# Nanobody against a HicB-like antitoxin domain: substitution log

Target, a bacterial HicB-like antitoxin domain-containing protein: MRYTIIIEHGPENFSAYAPDFPGCVAAANTERETLALMKEALEMHIEDMRERGEPIPQPSEIREVEVAA

Starting nanobody, the first template, with residues counted straight along the chain: EVQLVESGGGLVQAGESLRLSCAASGSISNAYSAGWYRQPPGKQREGVAAIAPTDSTYYAESVKGRFAISKANAKNTVYLQMNSLRPEDTAVYYCKVLYPSGMYWGQGTQVTVSS

A model of the two together, with the target as the first chain:
Amino acid sequence: MRYTIIIEHGPENFSAYAPDFPGCVAAANTERETLALMKEALEMHIEDMRERGEPIPQPSEIREVEVAA
Amino acid sequence: EVQLVESGGGLVQAGESLRLSCAASGSISNAYSAGWYRQPPGKQREGVAAIAPTDSTYYAESVKGRFAISKANAKNTVYLQMNSLRPEDTAVYYCKVLYPSGMYWGQGTQVTVSS
Repeated sequence: MRYTIIIEHGPENFSAYAPDFPGCVAAANTERETLALMKEALEMHIEDMRERGEPIPQPSEIREVEVAA
Repeated sequence: EVQLVESGGGLVQAGESLRLSCAASGSISNAYSAGWYRQPPGKQREGVAAIAPTDSTYYAESVKGRFAISKANAKNTVYLQMNSLRPEDTAVYYCKVLYPSGMYWGQGTQVTVSS
């Protein structure tokens, strides 16, 4: 399944979180590393949810709208 | 295997503060992340706050500005400062720490906020 990751760019690092899994976060020095850690964190979290019998949330849908800037 | 023990919960009135502690039996300096979840009565467990190894923090929208997560690596302890508590903050609060070796949860501490 595909889940949305939000990347935040800091001056010296990147951090990530997943809207569908609040509390799952990762950070690293590059975007690539941050995404890799985030993938691993989510996979572990989802496996733990399954072992506990918790429902796995469906991926949120992403929509874009144009606004006057 | 790492054990996590939460403390600091209790019964408080709306507007008061509590500080939760989560003591880990192993080092938290090598954790991928640490955080707090809560389970309100009759609801699913939800994320509250998380802290990354770089000290970057994340908060649920409902607690931003009122709660603060921190950690003390030398004490292997994660904290949650909860200010301006509301009745809807009533829940069992769980500590979670994600290590390369696995994910660990505490057994939870009850927080009850009366009006």

Nothing here was tested in a lab: the structures are computed, and each effect was called from how a prediction model rated the interface.

1. Y32→D, in CDR1 of the nanobody. Predicted binding was weaker with this substitution. The starting nanobody had no confidently modelled placement on the target, and neither did the mutant, so there were no reliable contacts to compare. The change swapped a large aromatic side chain for a small, negatively charged one, and losing that aromatic surface may have hurt, though no modelled contact shows it. The template was left as it was, with Y32 in place.

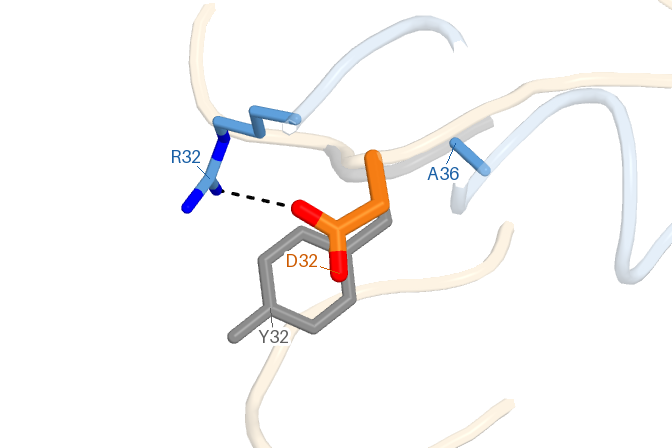
Close-up of Y32→D, with the old binder laid onto the new pose: old side chain gray, new one orange, and target residues R32 and A36 blue. These views use one predicted model apiece and draw its polar contacts as dashes; the text goes by what most predictions agree on, which may be fewer bonds.

2. S56→T, in CDR2. This mutant came out level with the template in predicted binding. Serine and threonine both carry a hydroxyl, and threonine adds only a methyl group, so the exchange was a mild one. That similarity may be why little changed. Still, neither version was placed with confidence, so the result says little about what residue 56 does at the interface. S56 was retained.

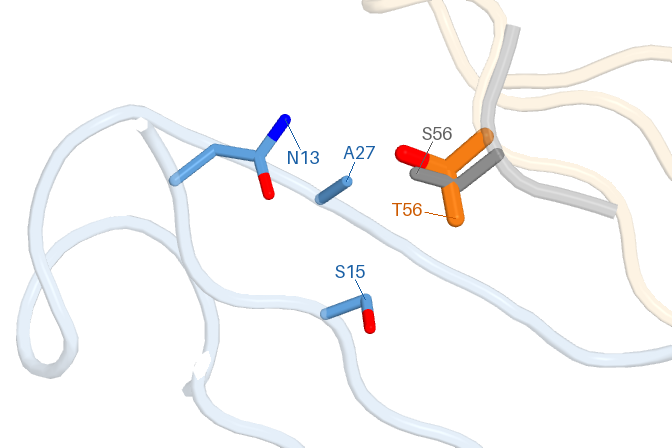
Close-up of S56→T, with target residues N13, S15 and A27 drawn.

3. N30→S, in CDR1. Predicted binding did not noticeably change. The substitution replaced one small polar side chain with a smaller one. No dependable pose was available before or after it, so there was no contact whose gain or loss could be read. The contacts therefore offer no explanation, and the template kept N30.

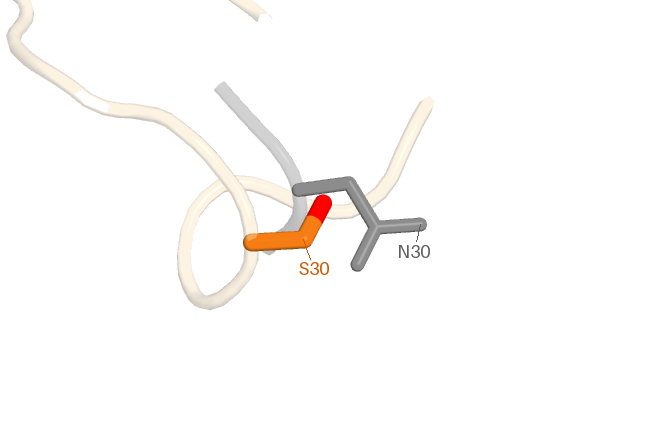
Close-up of N30→S, with no target residue close enough to be drawn.

4. Y32→I, in CDR1, at the position already tried as aspartate. Predicted binding was stronger. In the mutant, I32 was modelled against two nonpolar target residues, A26 on a strand and L37 on a helix, whereas Y32 had no confident placement to compare. A plausible reason is that a compact, greasy side chain suits this nonpolar spot, which would also fit the poor result for the charged D32. I32 was carried forward into the template.

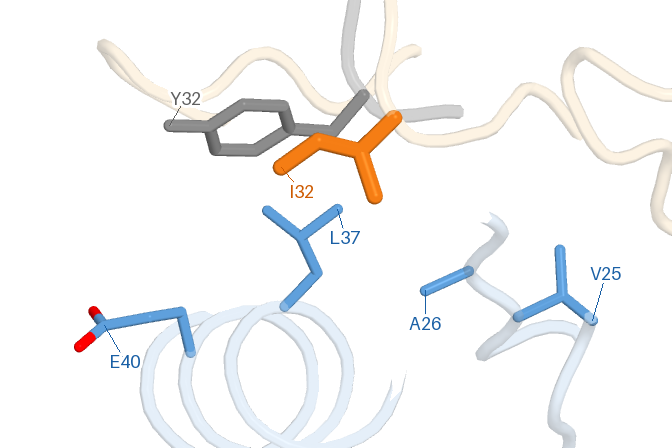
Close-up of Y32→I, with target residues V25, A26, L37 and E40 drawn.

5. M103→D, in CDR3. Predicted binding became far weaker. In the template, M103 lay against H45 and D48, two residues on a target helix. With D103 the model no longer found a confident placement for this part of the nanobody. The substitution removed a long nonpolar side chain and put a negative charge where the target already has one, at D48. Repulsion between those like charges probably contributed. M103 was kept.

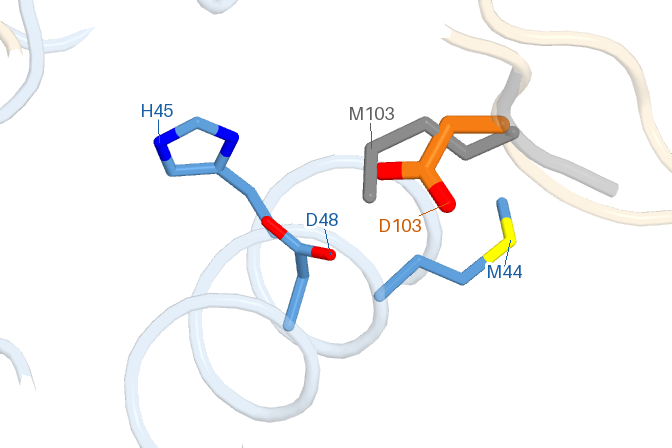
Close-up of M103→D, with the mutant laid onto the earlier design's pose and target residues M44, H45 and D48 drawn.

6. T54→N, in CDR2. The model rated this mutant as the stronger predicted binder. T54 had been in contact with N13, in a target loop, and with A27, on a strand. N54 kept both neighbors and added a hydrogen bond to N13. Asparagine's amide group is well suited to pairing with another polar side chain, so the new bond is the likely source of the gain. N54 joined I32 in the template.

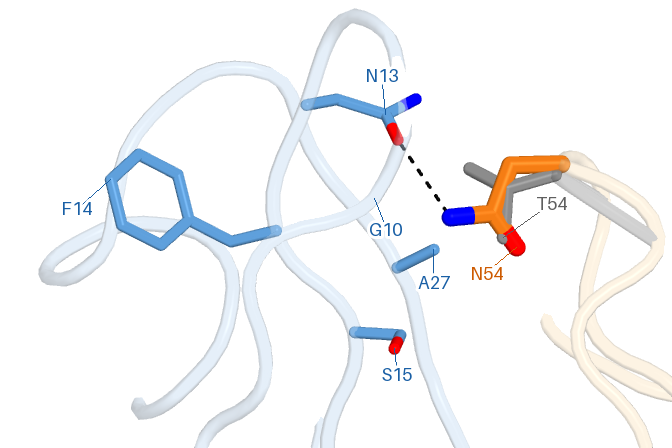
Close-up of T54→N, with target residues G10, N13, F14, S15 and A27 drawn.

7. Y58→F, in CDR2. Predicted binding stayed about where it was. Y58 rested on the target's Y17 and P22. F58 kept its contact with Y17, gave up P22, and picked up E8 and V25 instead. The substitution removes only the hydroxyl and leaves the aromatic ring, which suggests that the ring matters more here than the hydroxyl does. With nothing gained overall, the template retained Y58.

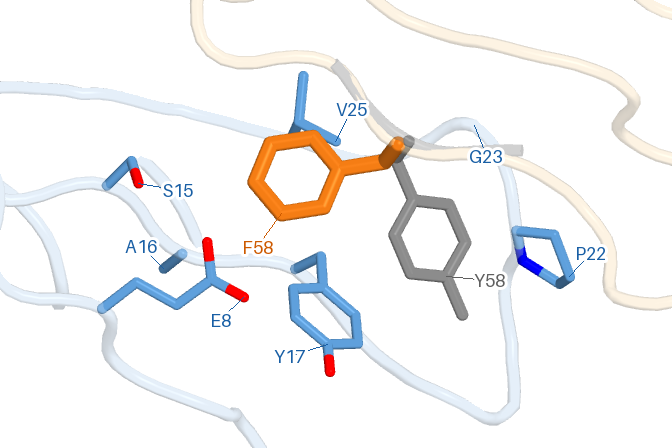
Close-up of Y58→F, with target residues E8, S15, A16, Y17, P22, G23 and V25 drawn.

8. S56→G, in CDR2, a position first tried as threonine. This time predicted binding was much weaker. S56 had formed a hydrogen bond to S15, on a target strand, and G56 was left with no lasting contact. Losses also appeared away from the substitution: S33 no longer bonded to the backbone of V25, R45 came away from E54, and W105 came away from H45. Glycine has no side chain with which to replace the lost hydrogen bond, and its flexibility may have loosened the loop as well. S56 stayed in the template.

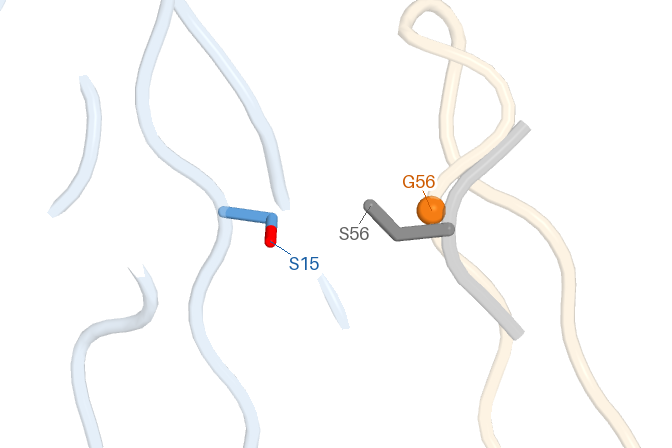
Close-up of S56→G, with target residue S15 drawn.

9. A52→S, in CDR2. Predicted binding was weaker, although the contacts alone would not have suggested it. A52 made only light contact with V25, A26 and A27. S52 touched the same three residues just as lightly and reached S15 too, while Y37 elsewhere in the nanobody gained a hydrogen bond to the backbone of P22. One possibility is that a polar hydroxyl is poorly suited to a patch made mostly of nonpolar side chains. The template kept A52.

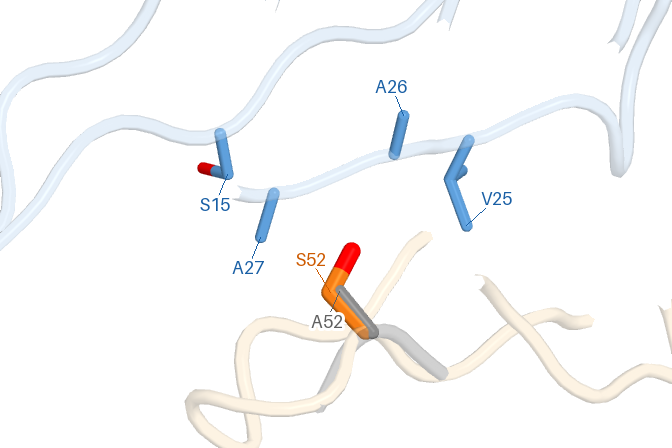
Close-up of A52→S, with target residues S15, V25, A26 and A27 drawn.

10. A50→Y, in CDR2. The drop in predicted binding was large. A50 had been modelled snugly against G23, in a loop, and V25, on the neighboring strand. Once tyrosine replaced it, the model could not settle on a confident pose. Tyrosine is far bulkier than alanine, so the likeliest explanation is that there was no room for it where the two chains meet. A50 was kept.

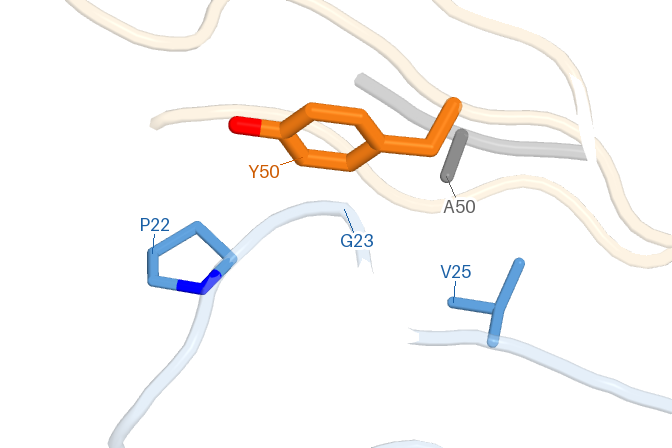
Close-up of A50→Y, with target residues P22, G23 and V25 drawn.

11. A50→L, at the same CDR2 position. Predicted binding was again far weaker. The contacts of A50 with G23 and V25 were replaced by an uncertain placement, just as they had been with tyrosine. Leucine is nonpolar and has no ring, so neither polarity nor aromaticity accounts for both failures. What the two replacements share is size, which supports the view that this spot accepts only a small side chain. The template did not change.

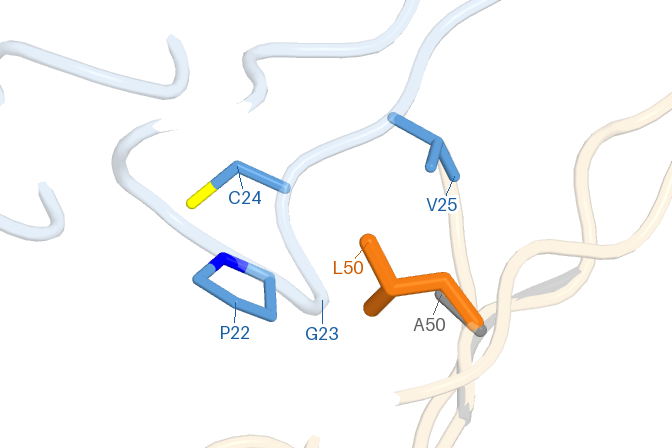
Close-up of A50→L, with the mutant laid onto the earlier design's pose and target residues P22, G23, C24 and V25 drawn.

12. Y99→I, in CDR3. This substitution gave weaker predicted binding. Y99 had been only in glancing contact with M44, on a target helix, and I99 had no steady contact with the target at all. Elsewhere, P53 moved into closer contact with A27, but that did not make up the difference. Isoleucine is shorter than tyrosine and may simply not reach M44. Since the original contact was so slight, this is a tentative explanation. Y99 was kept.

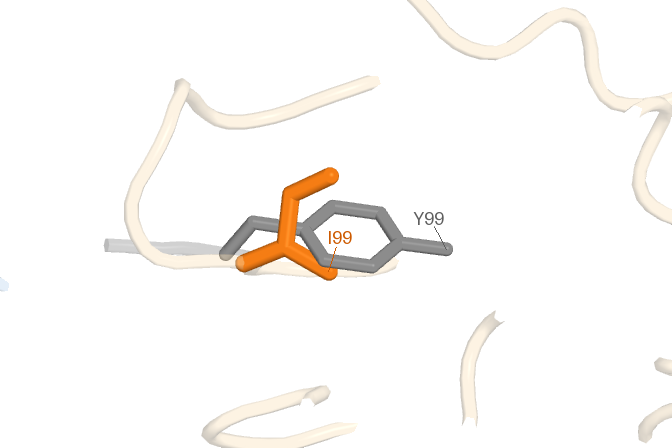
Close-up of Y99→I, with no target residue close enough to be drawn.

13. M103→F, in CDR3, where aspartate had been tried earlier. Predicted binding was far weaker. By this stage M103 was touching M44, H45 and D48 along the target helix, and F103 lost the confident placement. Phenylalanine is nonpolar, as methionine is, so greasiness alone does not satisfy this position. A rigid ring may fit poorly where a slim, flexible chain had lain. The template held on to M103.

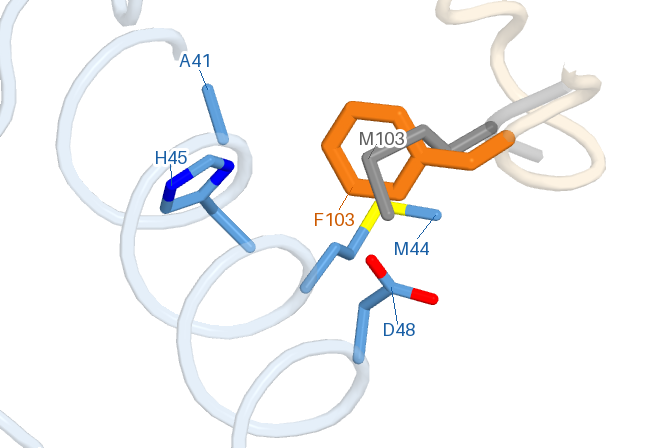
Close-up of M103→F, with target residues A41, M44, H45 and D48 drawn.

14. S33→F, in CDR1. The model predicted much weaker binding. S33 had done two things in the template: its side chain formed a hydrogen bond to the backbone of V25, and it sat directly against that same residue. F33 had no confident pose. Phenylalanine cannot form that hydrogen bond and is also much larger, so either the missing bond or the added bulk could be responsible. S33 was retained.

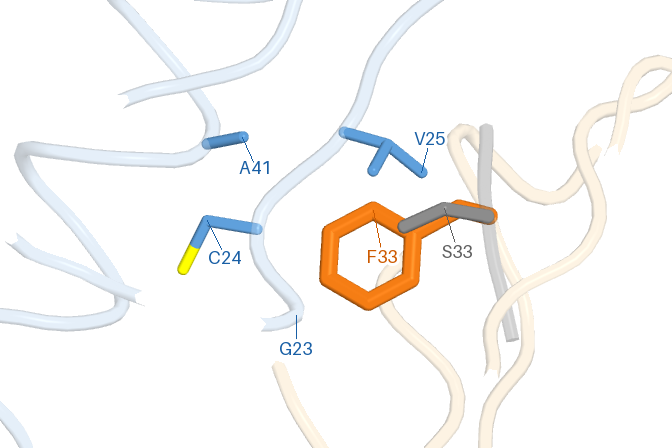
Close-up of S33→F, with target residues G23, C24, V25 and A41 drawn.

15. K96→Y, in CDR3. Predicted binding fell sharply. K96 had made only slight contact with G23, C24 and H45, yet with Y96 the model lost its confident placement. Contacts that light do not account for so large an effect. The substitution exchanged a flexible, positively charged chain for a bulky aromatic one, and the rigid ring may have been hard to accommodate between the loop and the helix. K96 remained in the template.

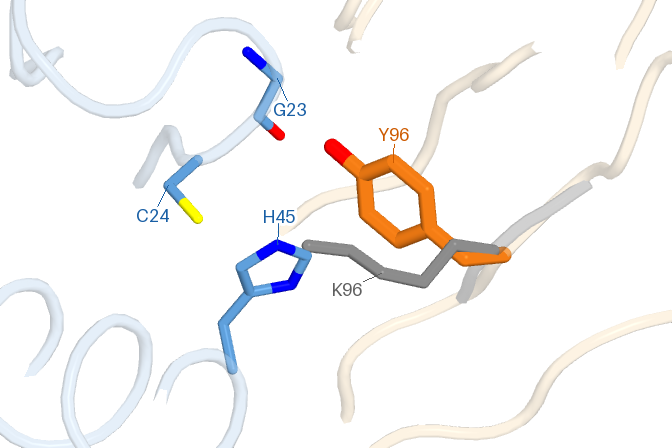
Close-up of K96→Y, with the mutant laid onto the earlier design's pose and target residues G23, C24 and H45 drawn.

16. S33→I, a second substitution at this CDR1 position. Predicted binding was far weaker here too. The hydrogen bond from S33 to the backbone of V25, and the close contact with V25 itself, gave way to an uncertain pose. Isoleucine has no ring, so aromaticity was not the common problem. Both replacements lack a hydroxyl and are larger than serine, and the two mutants cannot separate those causes. S33 was kept.

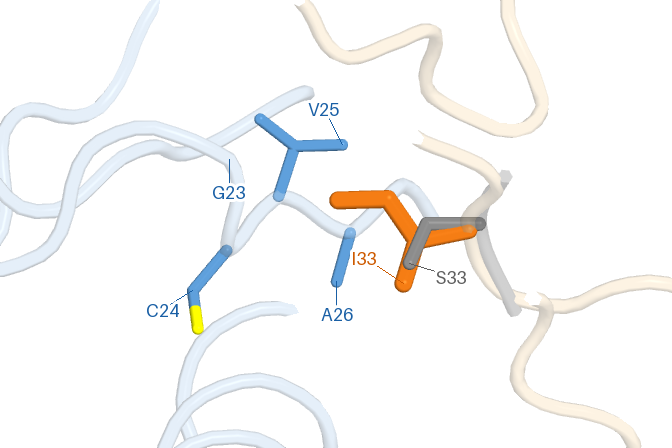
Close-up of S33→I, with the mutant laid onto the earlier design's pose and target residues G23, C24, V25 and A26 drawn.

17. Y58→W, in CDR2, where phenylalanine had made no clear difference. Predicted binding was stronger. W58 kept the contacts with Y17 and P22 and extended them to G23 and V25. Y37 gained a hydrogen bond to the backbone of P22, while R45 lost its salt bridges with D48 and E54. The gain came despite that loss, and tryptophan's larger aromatic surface is the probable reason. W58 was carried forward alongside I32 and N54.

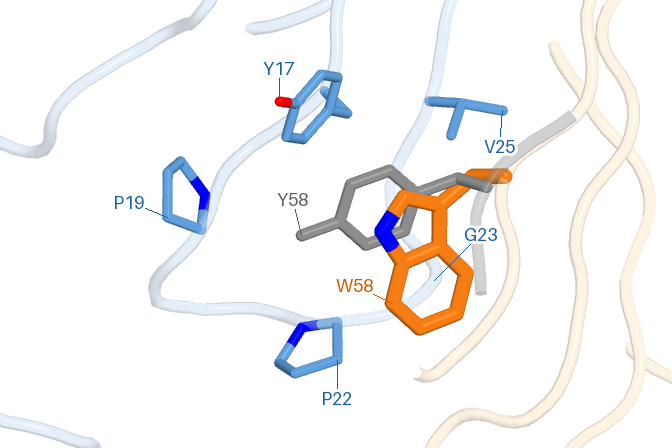
Close-up of Y58→W, with target residues Y17, P19, P22, G23 and V25 drawn.

18. P53→S, in CDR2. Predicted binding was stronger with this substitution, although residue 53 itself did no more than before: P53 and S53 each made only faint contact with A27. The differences lay elsewhere. R45 again formed salt bridges with D48 and E54, and A52 settled against A26, while the Y37 bond to the backbone of P22 disappeared. The recovered charge pairs may explain the improvement, but how residue 53 brought them back is not evident from the contacts. S53 entered the template.

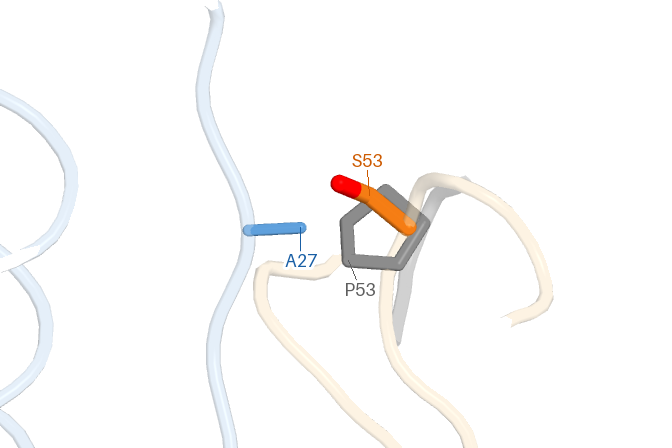
Close-up of P53→S, with target residue A27 drawn.

The last template, carrying Y32→I/P53→S/T54→N/Y58→W, was the best design overall. Its predicted binding was far stronger than that of the starting nanobody, and its interface was modelled with confidence.

Final nanobody: EVQLVESGGGLVQAGESLRLSCAASGSISNAISAGWYRQPPGKQREGVAAIASNDSTWYAESVKGRFAISKANAKNTVYLQMNSLRPEDTAVYYCKVLYPSGMYWGQGTQVTVSS

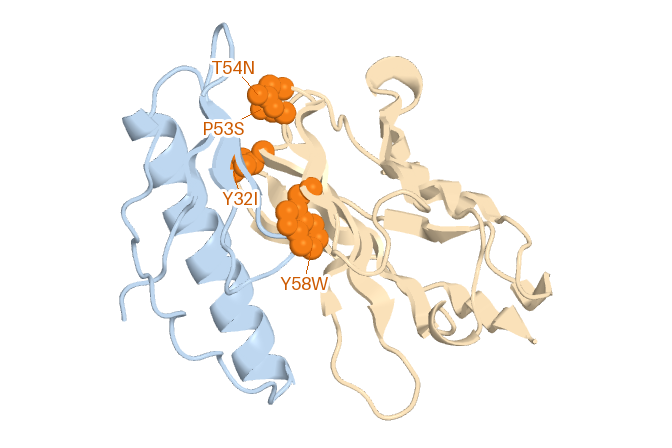
The whole final complex, with the target pale blue, the binder pale orange, and the side chains that differ from the start shown as orange spheres.

**What this target wants from a binder**

The predictions favor a nanobody that covers the target's strand residues 25 to 27, the loop at P22 and G23, and the helix from A41 to R52. CDR1 and CDR2 do most of the work on the strands and loop. At position 32 they favor a compact nonpolar side chain facing A26 and L37, and disfavor a negative charge. At 33, serine is favored for its bond to the backbone of V25; both larger replacements without a hydroxyl did badly. Position 50 should stay small, and 52 did better as alanine than as serine.

Position 54 favors asparagine, which can pair with N13. At 56, serine bonds to S15 and glycine is best avoided; threonine was tried only before there was a confident pose, so it remains an open question. Position 58 favors a broad aromatic, with tryptophan ahead of tyrosine and phenylalanine. Serine is favored at 53, for reasons that remain unclear.

Toward the helix, the predictions favor methionine at 103 over either a negative charge or a rigid ring, lysine over tyrosine at 96, and tyrosine over isoleucine at 99. In the final model R45 pairs with D48 and E54, though it also lies near the like-charged R52, while L98 and W105 add contacts along the helix. None of those three was varied, so their value is inferred from the model alone.